# Editing an antibody Fv against a stress responsive A/B barrel protein

The target was a stress responsive A/B barrel domain protein from Acidithrix, possibly one domain of a longer chain. The binder was an antibody Fv, numbered here sequentially along each chain. Every structure below is a model, and every effect on binding was computed rather than measured.

Target sequence: MLRHMVIFKFKEDTDPKAIDLLADELSKFYTGYVGFTKAIRGKDLKLRQGNGDLGICVDFESEQEFRAYADDKDHLELIKNYVAPIIESRAAVQIEI

Starting Fv: VH: QVQLQESGPGLVAPSQSLSITCTVSGFSLTDYKVNWVRQPPGKGLEWLGMITHSGSTYYNSALKSRLSISKDNSKSQVFLKMNSLHTDDTARYYCARNHFFGMAYWGQGTTLTVSS VL: DIVLTQSPASLSASVGETVTITCRASGNEDVNVAWYQQKQGKSPQLLVYSTDKLADGVPSRFSGSGSGTQYSLKINSLQPEDFGSYYCQHSYRDSVTFGGGTKLEIK

The site spanned a helical stretch from Glu25 to Gly32, a loop from Tyr33 to Phe36 leading into a strand at Thr37, and a largely helical, acidic patch from Gln64 to Tyr82. At the start, the light chain faced Glu25, Lys28, Thr31 and the loop, while the heavy chain covered the acidic patch and reached across to Phe29 and Val34.

## CDR-H3 and the surface from Lys28 to Gly35

Candidate 1 combined heavy-chain M50F and F100L with light-chain R93T, and was far inferior to the starting design by the score. Heavy-chain Phe100 had rested against target Asp74 and Glu77, Met50 had brushed Val34, and the backbone of light-chain Arg93 had hydrogen-bonded to that of Gly35. The candidate had no reliable docked model, so the responsible edit could not be identified, and all were dropped.

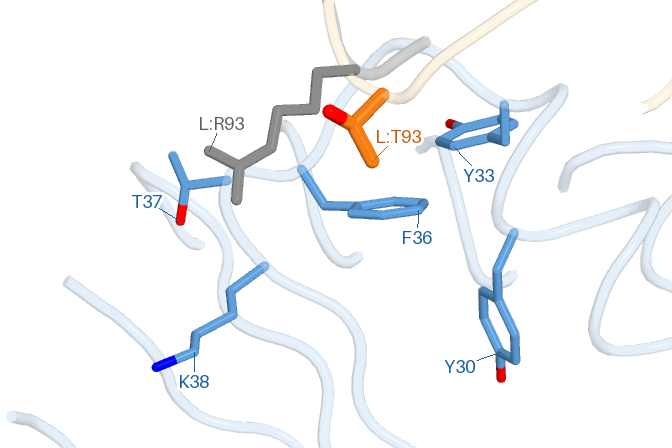
Light-chain R93T near target Tyr33, Phe36 and Thr37, with the old side chain gray, the new one orange and target residues blue. Each close-up shows one of several predicted models, with close polar atoms joined by dashes; some don't hold up in repeat predictions, and the text doesn't count them.

Candidate 2, with heavy-chain Y58K and F101L and light-chain N32K, also proved far inferior. Heavy-chain Tyr58 had lain against target Val34 and Gly35 while hydrogen-bonding to Glu65, and Phe101 had covered Phe29, Gly32 and Tyr33. Light-chain Asn32 had bonded to the backbone of target Lys28, where a lysine might meet charge repulsion. No dependable pose emerged to test that idea, and the starting design remained the running best.

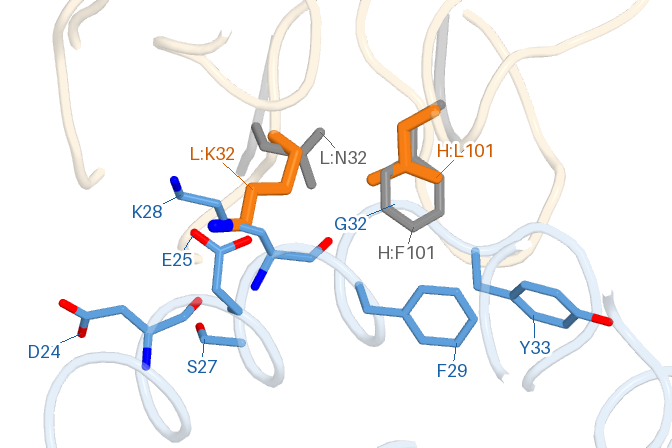
Heavy-chain F101L and light-chain N32K, laid onto the earlier design's pose, near target Lys28, Phe29, Gly32 and Tyr33.

Candidate 3 carried heavy-chain F101N and light-chain N32S and S50Y, and the score rated it superior. Heavy-chain Asn101 kept only the contact with target Gly32, while light-chain Tyr50 lay against Lys28 and Phe29, replacing the serine's backbone hydrogen bond to Lys28. In effect, the aromatic cover of Phe29 passed from the heavy chain to the light chain. Light-chain Ser32 retained the bond to the Lys28 backbone and added a backbone pairing with Thr31, and Tyr92 gained contact with target Tyr30 and Phe36. The smaller side chains may have let the light chain sit closer. These edits together formed the new running best.

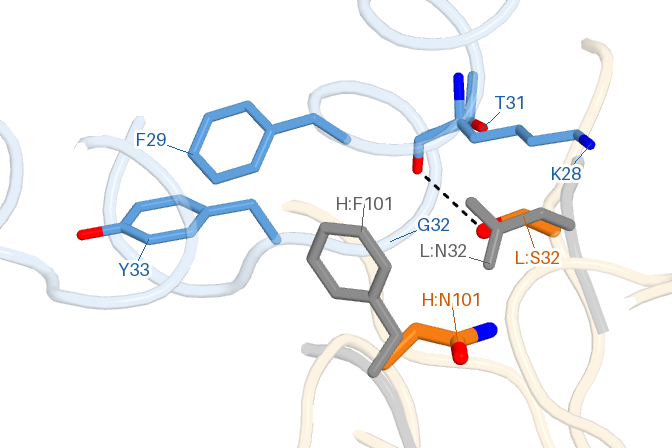
Light-chain N32S and heavy-chain F101N beside target Lys28, Phe29, Thr31 and Gly32.

## The light-chain loops and their heavy-chain neighbors

Candidate 4 brought together heavy-chain S54I and light-chain Y92D and R93K, and finished about level with the running best. Heavy-chain Ile54 traded a backbone hydrogen bond to target Gln64 for side-chain contact, and Ser56 lost its bond to Glu65. Light-chain Asp92 gave up the tyrosine's contacts with target Tyr30, Thr31 and Phe36. Lys93 shifted its backbone pairing from Tyr33 and Gly35 to Gly35 and Phe36, and reached Thr37. Gains and losses may have cancelled, and nothing was kept.

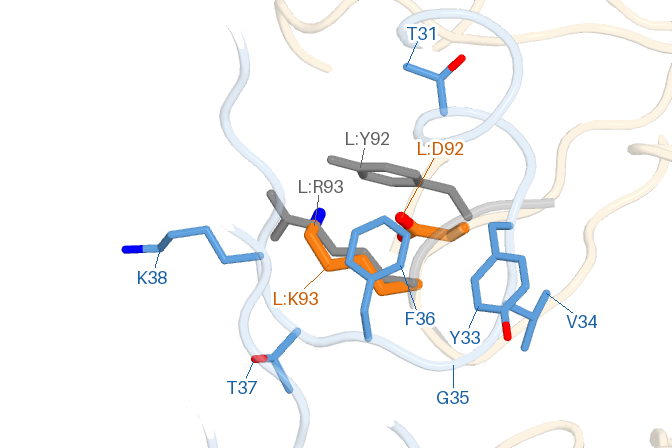
Light-chain R93K and Y92D along target Thr31 and Tyr33 to Thr37.

The score was far inferior for candidate 5, made of heavy-chain G55T and light-chain S32A and Y50R. Light-chain Arg50 formed a salt bridge with target Glu25 but left Phe29, which heavy-chain Phe100 now touched. Light-chain Ala32, lacking a hydroxyl, lost the bond to the Lys28 backbone, though it still bonded to Thr31. Heavy-chain Thr55, like the glycine, only grazed Gln64. An exposed salt bridge was perhaps poor compensation for the lost ring and hydroxyl, and the edits were discarded.

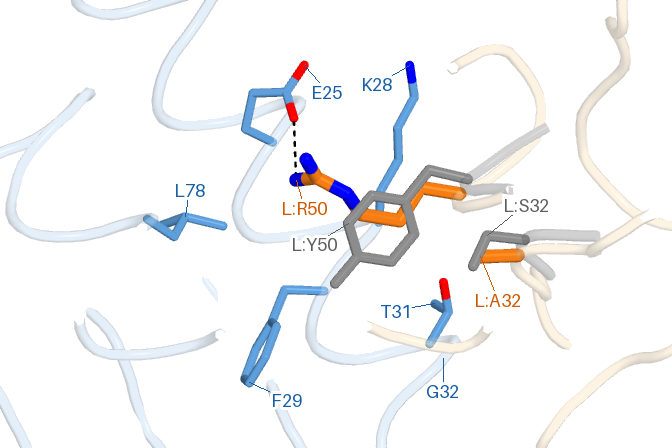
Light-chain S32A and Y50R near target Glu25, Lys28, Phe29 and Thr31.

Candidate 6 introduced heavy-chain N101Y and light-chain V31I and K53V, and was far inferior as well. It returned a large ring to the place where heavy-chain Asn101 met target Gly32, possibly crowding light-chain Tyr50. It also removed light-chain Lys53's salt bridge to Glu25, while Val31 had only skimmed Thr31. The complex could not be modelled with confidence, so these explanations stayed tentative and the running best stood.

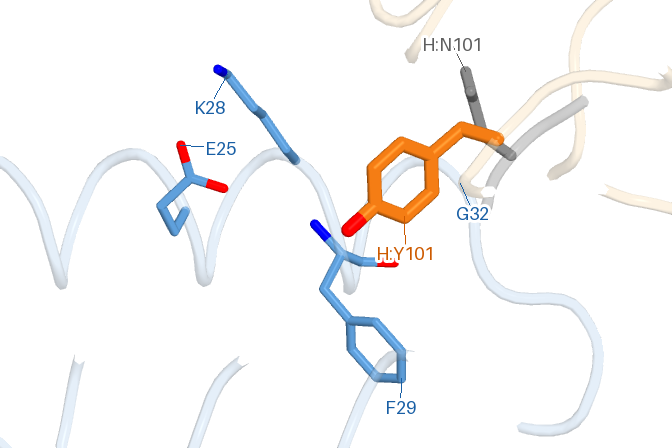
Heavy-chain N101Y near target Lys28, Phe29 and Gly32.

With heavy-chain F100G and light-chain Y50W and S91E, candidate 7 was again far inferior and was set aside. Glycine removed the heavy-chain ring that lay on target Asp74, and tryptophan enlarged the light-chain ring facing Lys28 and Phe29. Glutamate put a long, charged side chain where light-chain Ser91 had lightly touched the uncharged run from Thr31 to Val34. Any of these could have interfered, and no trustworthy pose was available to distinguish them.

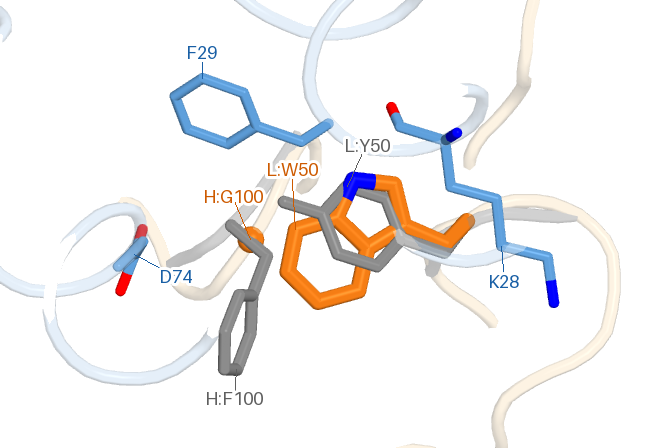
Light-chain Y50W and heavy-chain F100G, laid onto the earlier design's pose, with target Lys28, Phe29 and Asp74.

Candidate 8, with light-chain V31M, S91G and R93K, was superior by the score and became the running best. Light-chain Lys93 preserved the backbone pairing with target Tyr33 and Gly35 and the contact with Phe36, and extended to Thr37. Met31 and Gly91 touched the target as lightly as their predecessors had. Glycine may have eased the loop's close approach, but the contacts explained little. R93K had also appeared in the level candidate 4, so it could not be credited alone.

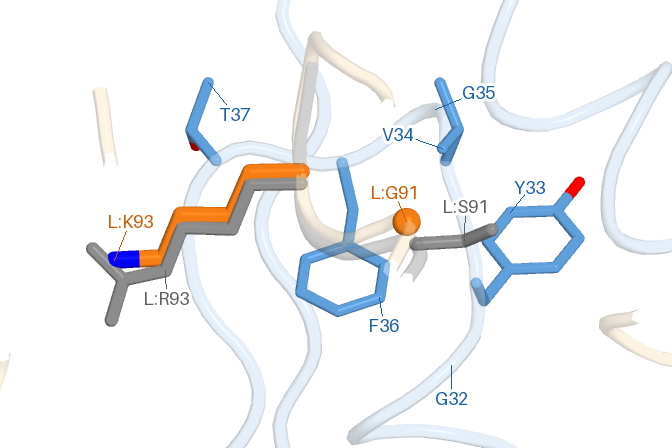
Light-chain R93K and S91G against target Gly32 to Thr37.

## CDR-H1, CDR-L3 and the loop around Val34

The single heavy-chain edit K33N made candidate 9 far inferior. In the running best, heavy-chain Lys33 only brushed target Tyr33, Val34 and Asp72, although it had formed a salt bridge with Asp72 in the starting model. Asn33 made no lasting contact, and heavy-chain Ser54 and Tyr58 lost their hydrogen bonds to Gln64 and Glu65. The long, positive side chain probably helped seat the heavy chain on the acidic patch, and lysine was retained.

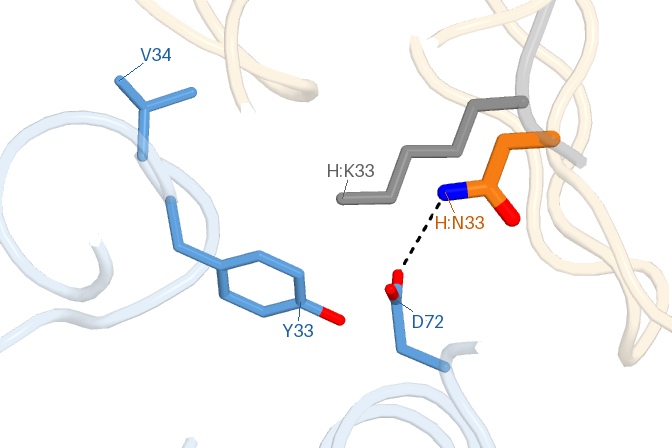
Heavy-chain K33N near target Tyr33, Val34 and Asp72.

Candidate 10 changed the light chain through D30E, Y92F and D94P, with a far inferior score. Light-chain Glu30 gained a hydrogen bond to target Ser27 and a salt bridge to Arg41. However, Phe92 lost the tyrosine's contacts with Tyr30, Thr31 and Phe36, and the backbone pairings of light-chain Ser32 and Lys93 disappeared. Pro94 remained marginal to Val34 but may have distorted the loop. Since Y92D had been tolerated in candidate 4, the lost pairings seemed a likelier cause than the lost tyrosine contacts. None of the edits was kept.

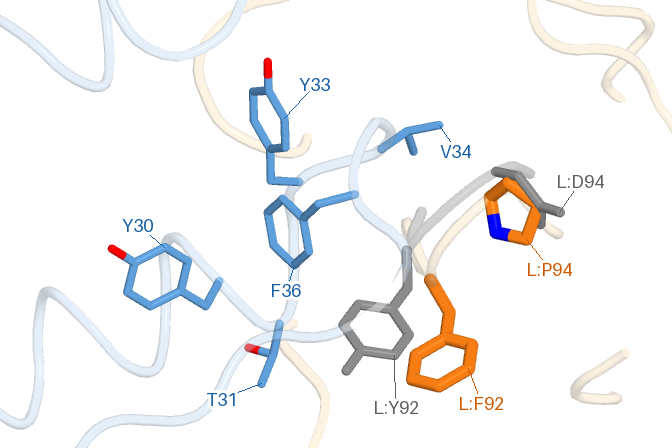
Light-chain Y92F and D94P near target Tyr30, Thr31, Val34 and Phe36.

The score was essentially unchanged for candidate 11, comprising heavy-chain D31E and S54G and light-chain D52N. Heavy-chain Glu31 kept the aspartate's salt bridge with target Lys73, and Gly54 kept the backbone bond to Gln64 while leaving Ala68. Light-chain Asn52 replaced a salt bridge to Lys28 with a hydrogen bond. Heavy-chain Lys33 gained contact with target Tyr33, and Ser56 lost its bond to Glu65. These exchanges appeared tolerable, but were not adopted.

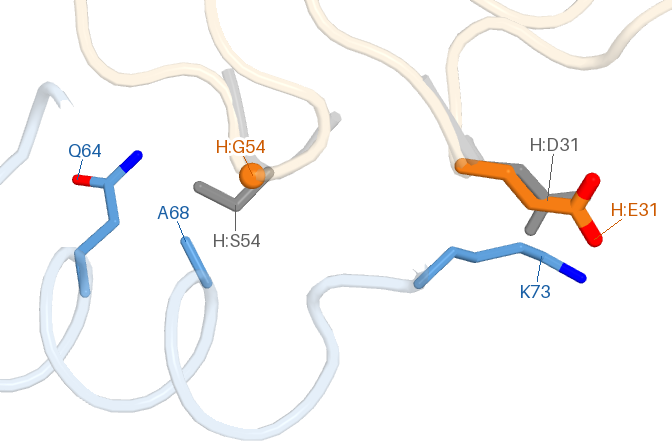
Heavy-chain S54G and D31E beside target Gln64, Ala68 and Lys73.

Candidate 12, bearing heavy-chain Y58L and light-chain G91H and S95N, came out far inferior and was dropped. Heavy-chain Leu58 still touched target Val34 but lost Gly35 and the hydrogen bond to Glu65. Light-chain His91 pressed on Gly32 and bonded to its backbone, while Asn95 lost a faint contact with Val34. The heavy chain gained contacts with target Tyr33 and Val34, but its Asn101 left Gly32, and light-chain Ser32 lost its bonds to Lys28 and Thr31. The histidine may have wedged these neighbors away.

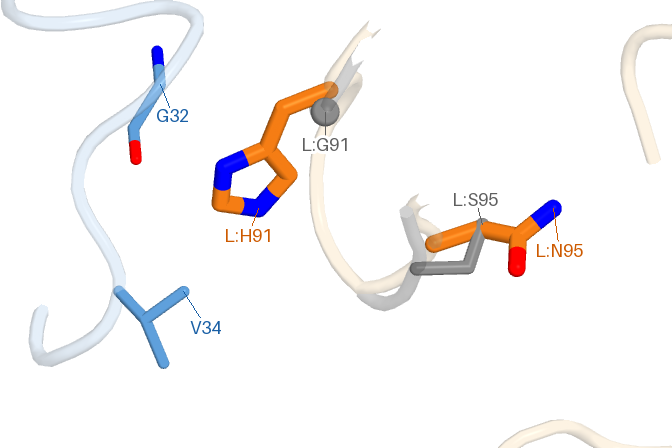
Light-chain G91H and S95N, with the old binder laid onto the new pose, near target Gly32 and Val34.

## The heavy-chain edge from Gln64 to Lys73

Heavy-chain S56I alone made candidate 13 superior, and it became the running best. Heavy-chain Ser56 had hydrogen-bonded to target Glu65, whereas isoleucine lay against both Gln64 and Glu65. Nearby, heavy-chain His53 switched its hydrogen bond from the Ala68 backbone to Asp71, and Ser54 lost its bond to Gln64. Glutamine and glutamate have nonpolar stems, and covering them was plausibly worth more than a bond that had already vanished in level candidates 4 and 11.

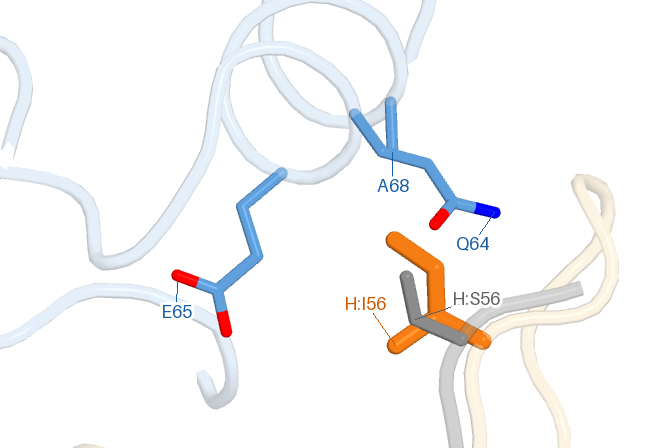
Heavy-chain S56I against target Gln64, Glu65 and Ala68.

Candidate 14 tested heavy-chain S54I alone and was comparable to the running best. The serine had only grazed target Gln64 and Ala68, and isoleucine made fuller contact with Ala68. Together with the earlier isoleucine and glycine variants, this suggested a permissive position. Serine stayed.

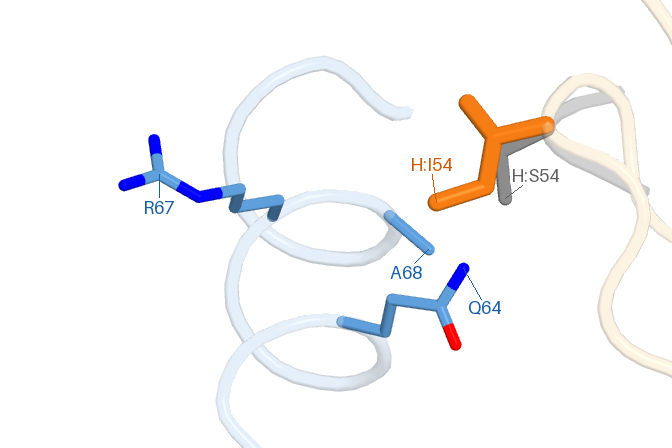
Heavy-chain S54I near target Gln64, Arg67 and Ala68.

Heavy-chain D31Q left candidate 15 about even by the score and was not carried forward. Heavy-chain Gln31 loosened the aspartate's contact with target Lys73, while His53 regained its bond to the Ala68 backbone. With glutamate also tolerated, this position seemed to need neither a particular length nor a negative charge.

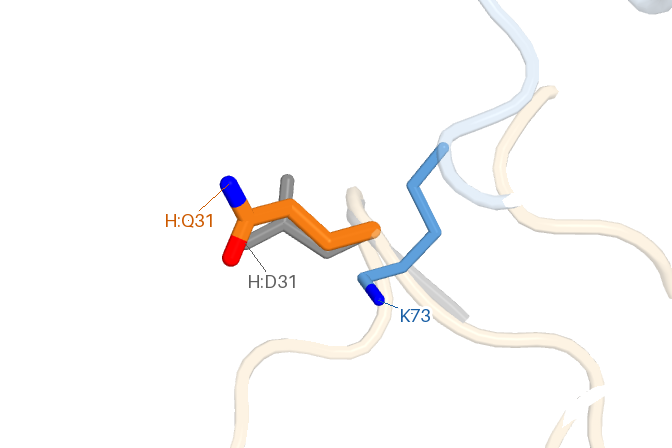
Heavy-chain D31Q beside target Lys73.

## The whole interface

The overall best was candidate 13, far superior to the start by the score and with a confidently predicted interface. It carried heavy-chain S56I and F101N and light-chain V31M, N32S, S50Y, S91G and R93K.

Final Fv: VH: QVQLQESGPGLVAPSQSLSITCTVSGFSLTDYKVNWVRQPPGKGLEWLGMITHSGITYYNSALKSRLSISKDNSKSQVFLKMNSLHTDDTARYYCARNHFNGMAYWGQGTTLTVSS VL: DIVLTQSPASLSASVGETVTITCRASGNEDMSVAWYQQKQGKSPQLLVYYTDKLADGVPSRFSGSGSGTQYSLKINSLQPEDFGSYYCQHGYKDSVTFGGGTKLEIK

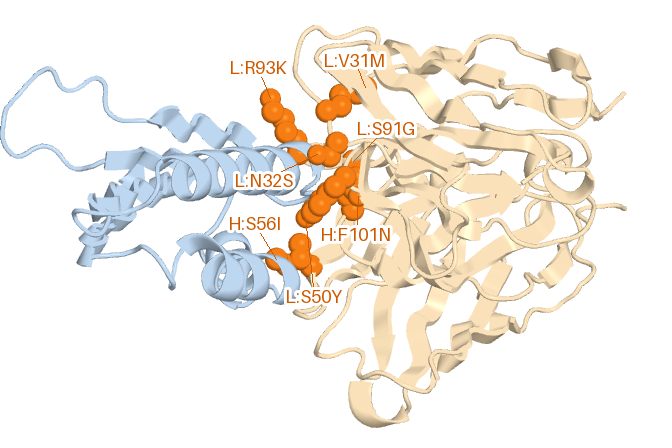
The final complex, with the target pale blue, the binder pale orange and side chains that differ from the start as orange spheres.

On the acidic patch, the predictions favored heavy-chain lysine at 33, which bridged to target Asp72 in the final model, and isoleucine at 56 over Gln64 and Glu65. These preferences were isolated by single edits. Grouped edits supported keeping heavy-chain Tyr58 across Val34, Gly35 and Glu65, and Phe100 against Asp74 and Glu77. Heavy-chain positions 31 and 54 accepted varied side chains.

Around target Lys28 to Thr37, the predictions favored a close fit, again on grouped evidence. That meant light-chain tyrosine at 50 over Lys28 and Phe29, serine at 32 bonding to the backbone, glycine at 91, and lysine at 93 with its backbone paired to the target loop. Heavy-chain Asn101 beside Gly32 and light-chain Lys53 opposite Glu25 completed the arrangement.

The computed outcomes argued against swapping heavy-chain Lys33 for a short, neutral asparagine and, less directly, against bulk at light-chain 91, proline at light-chain 94, or a ring at heavy-chain 101 alongside light-chain Tyr50. New salt bridges did not rescue candidates that lost hydrogen bonds to the target's backbone.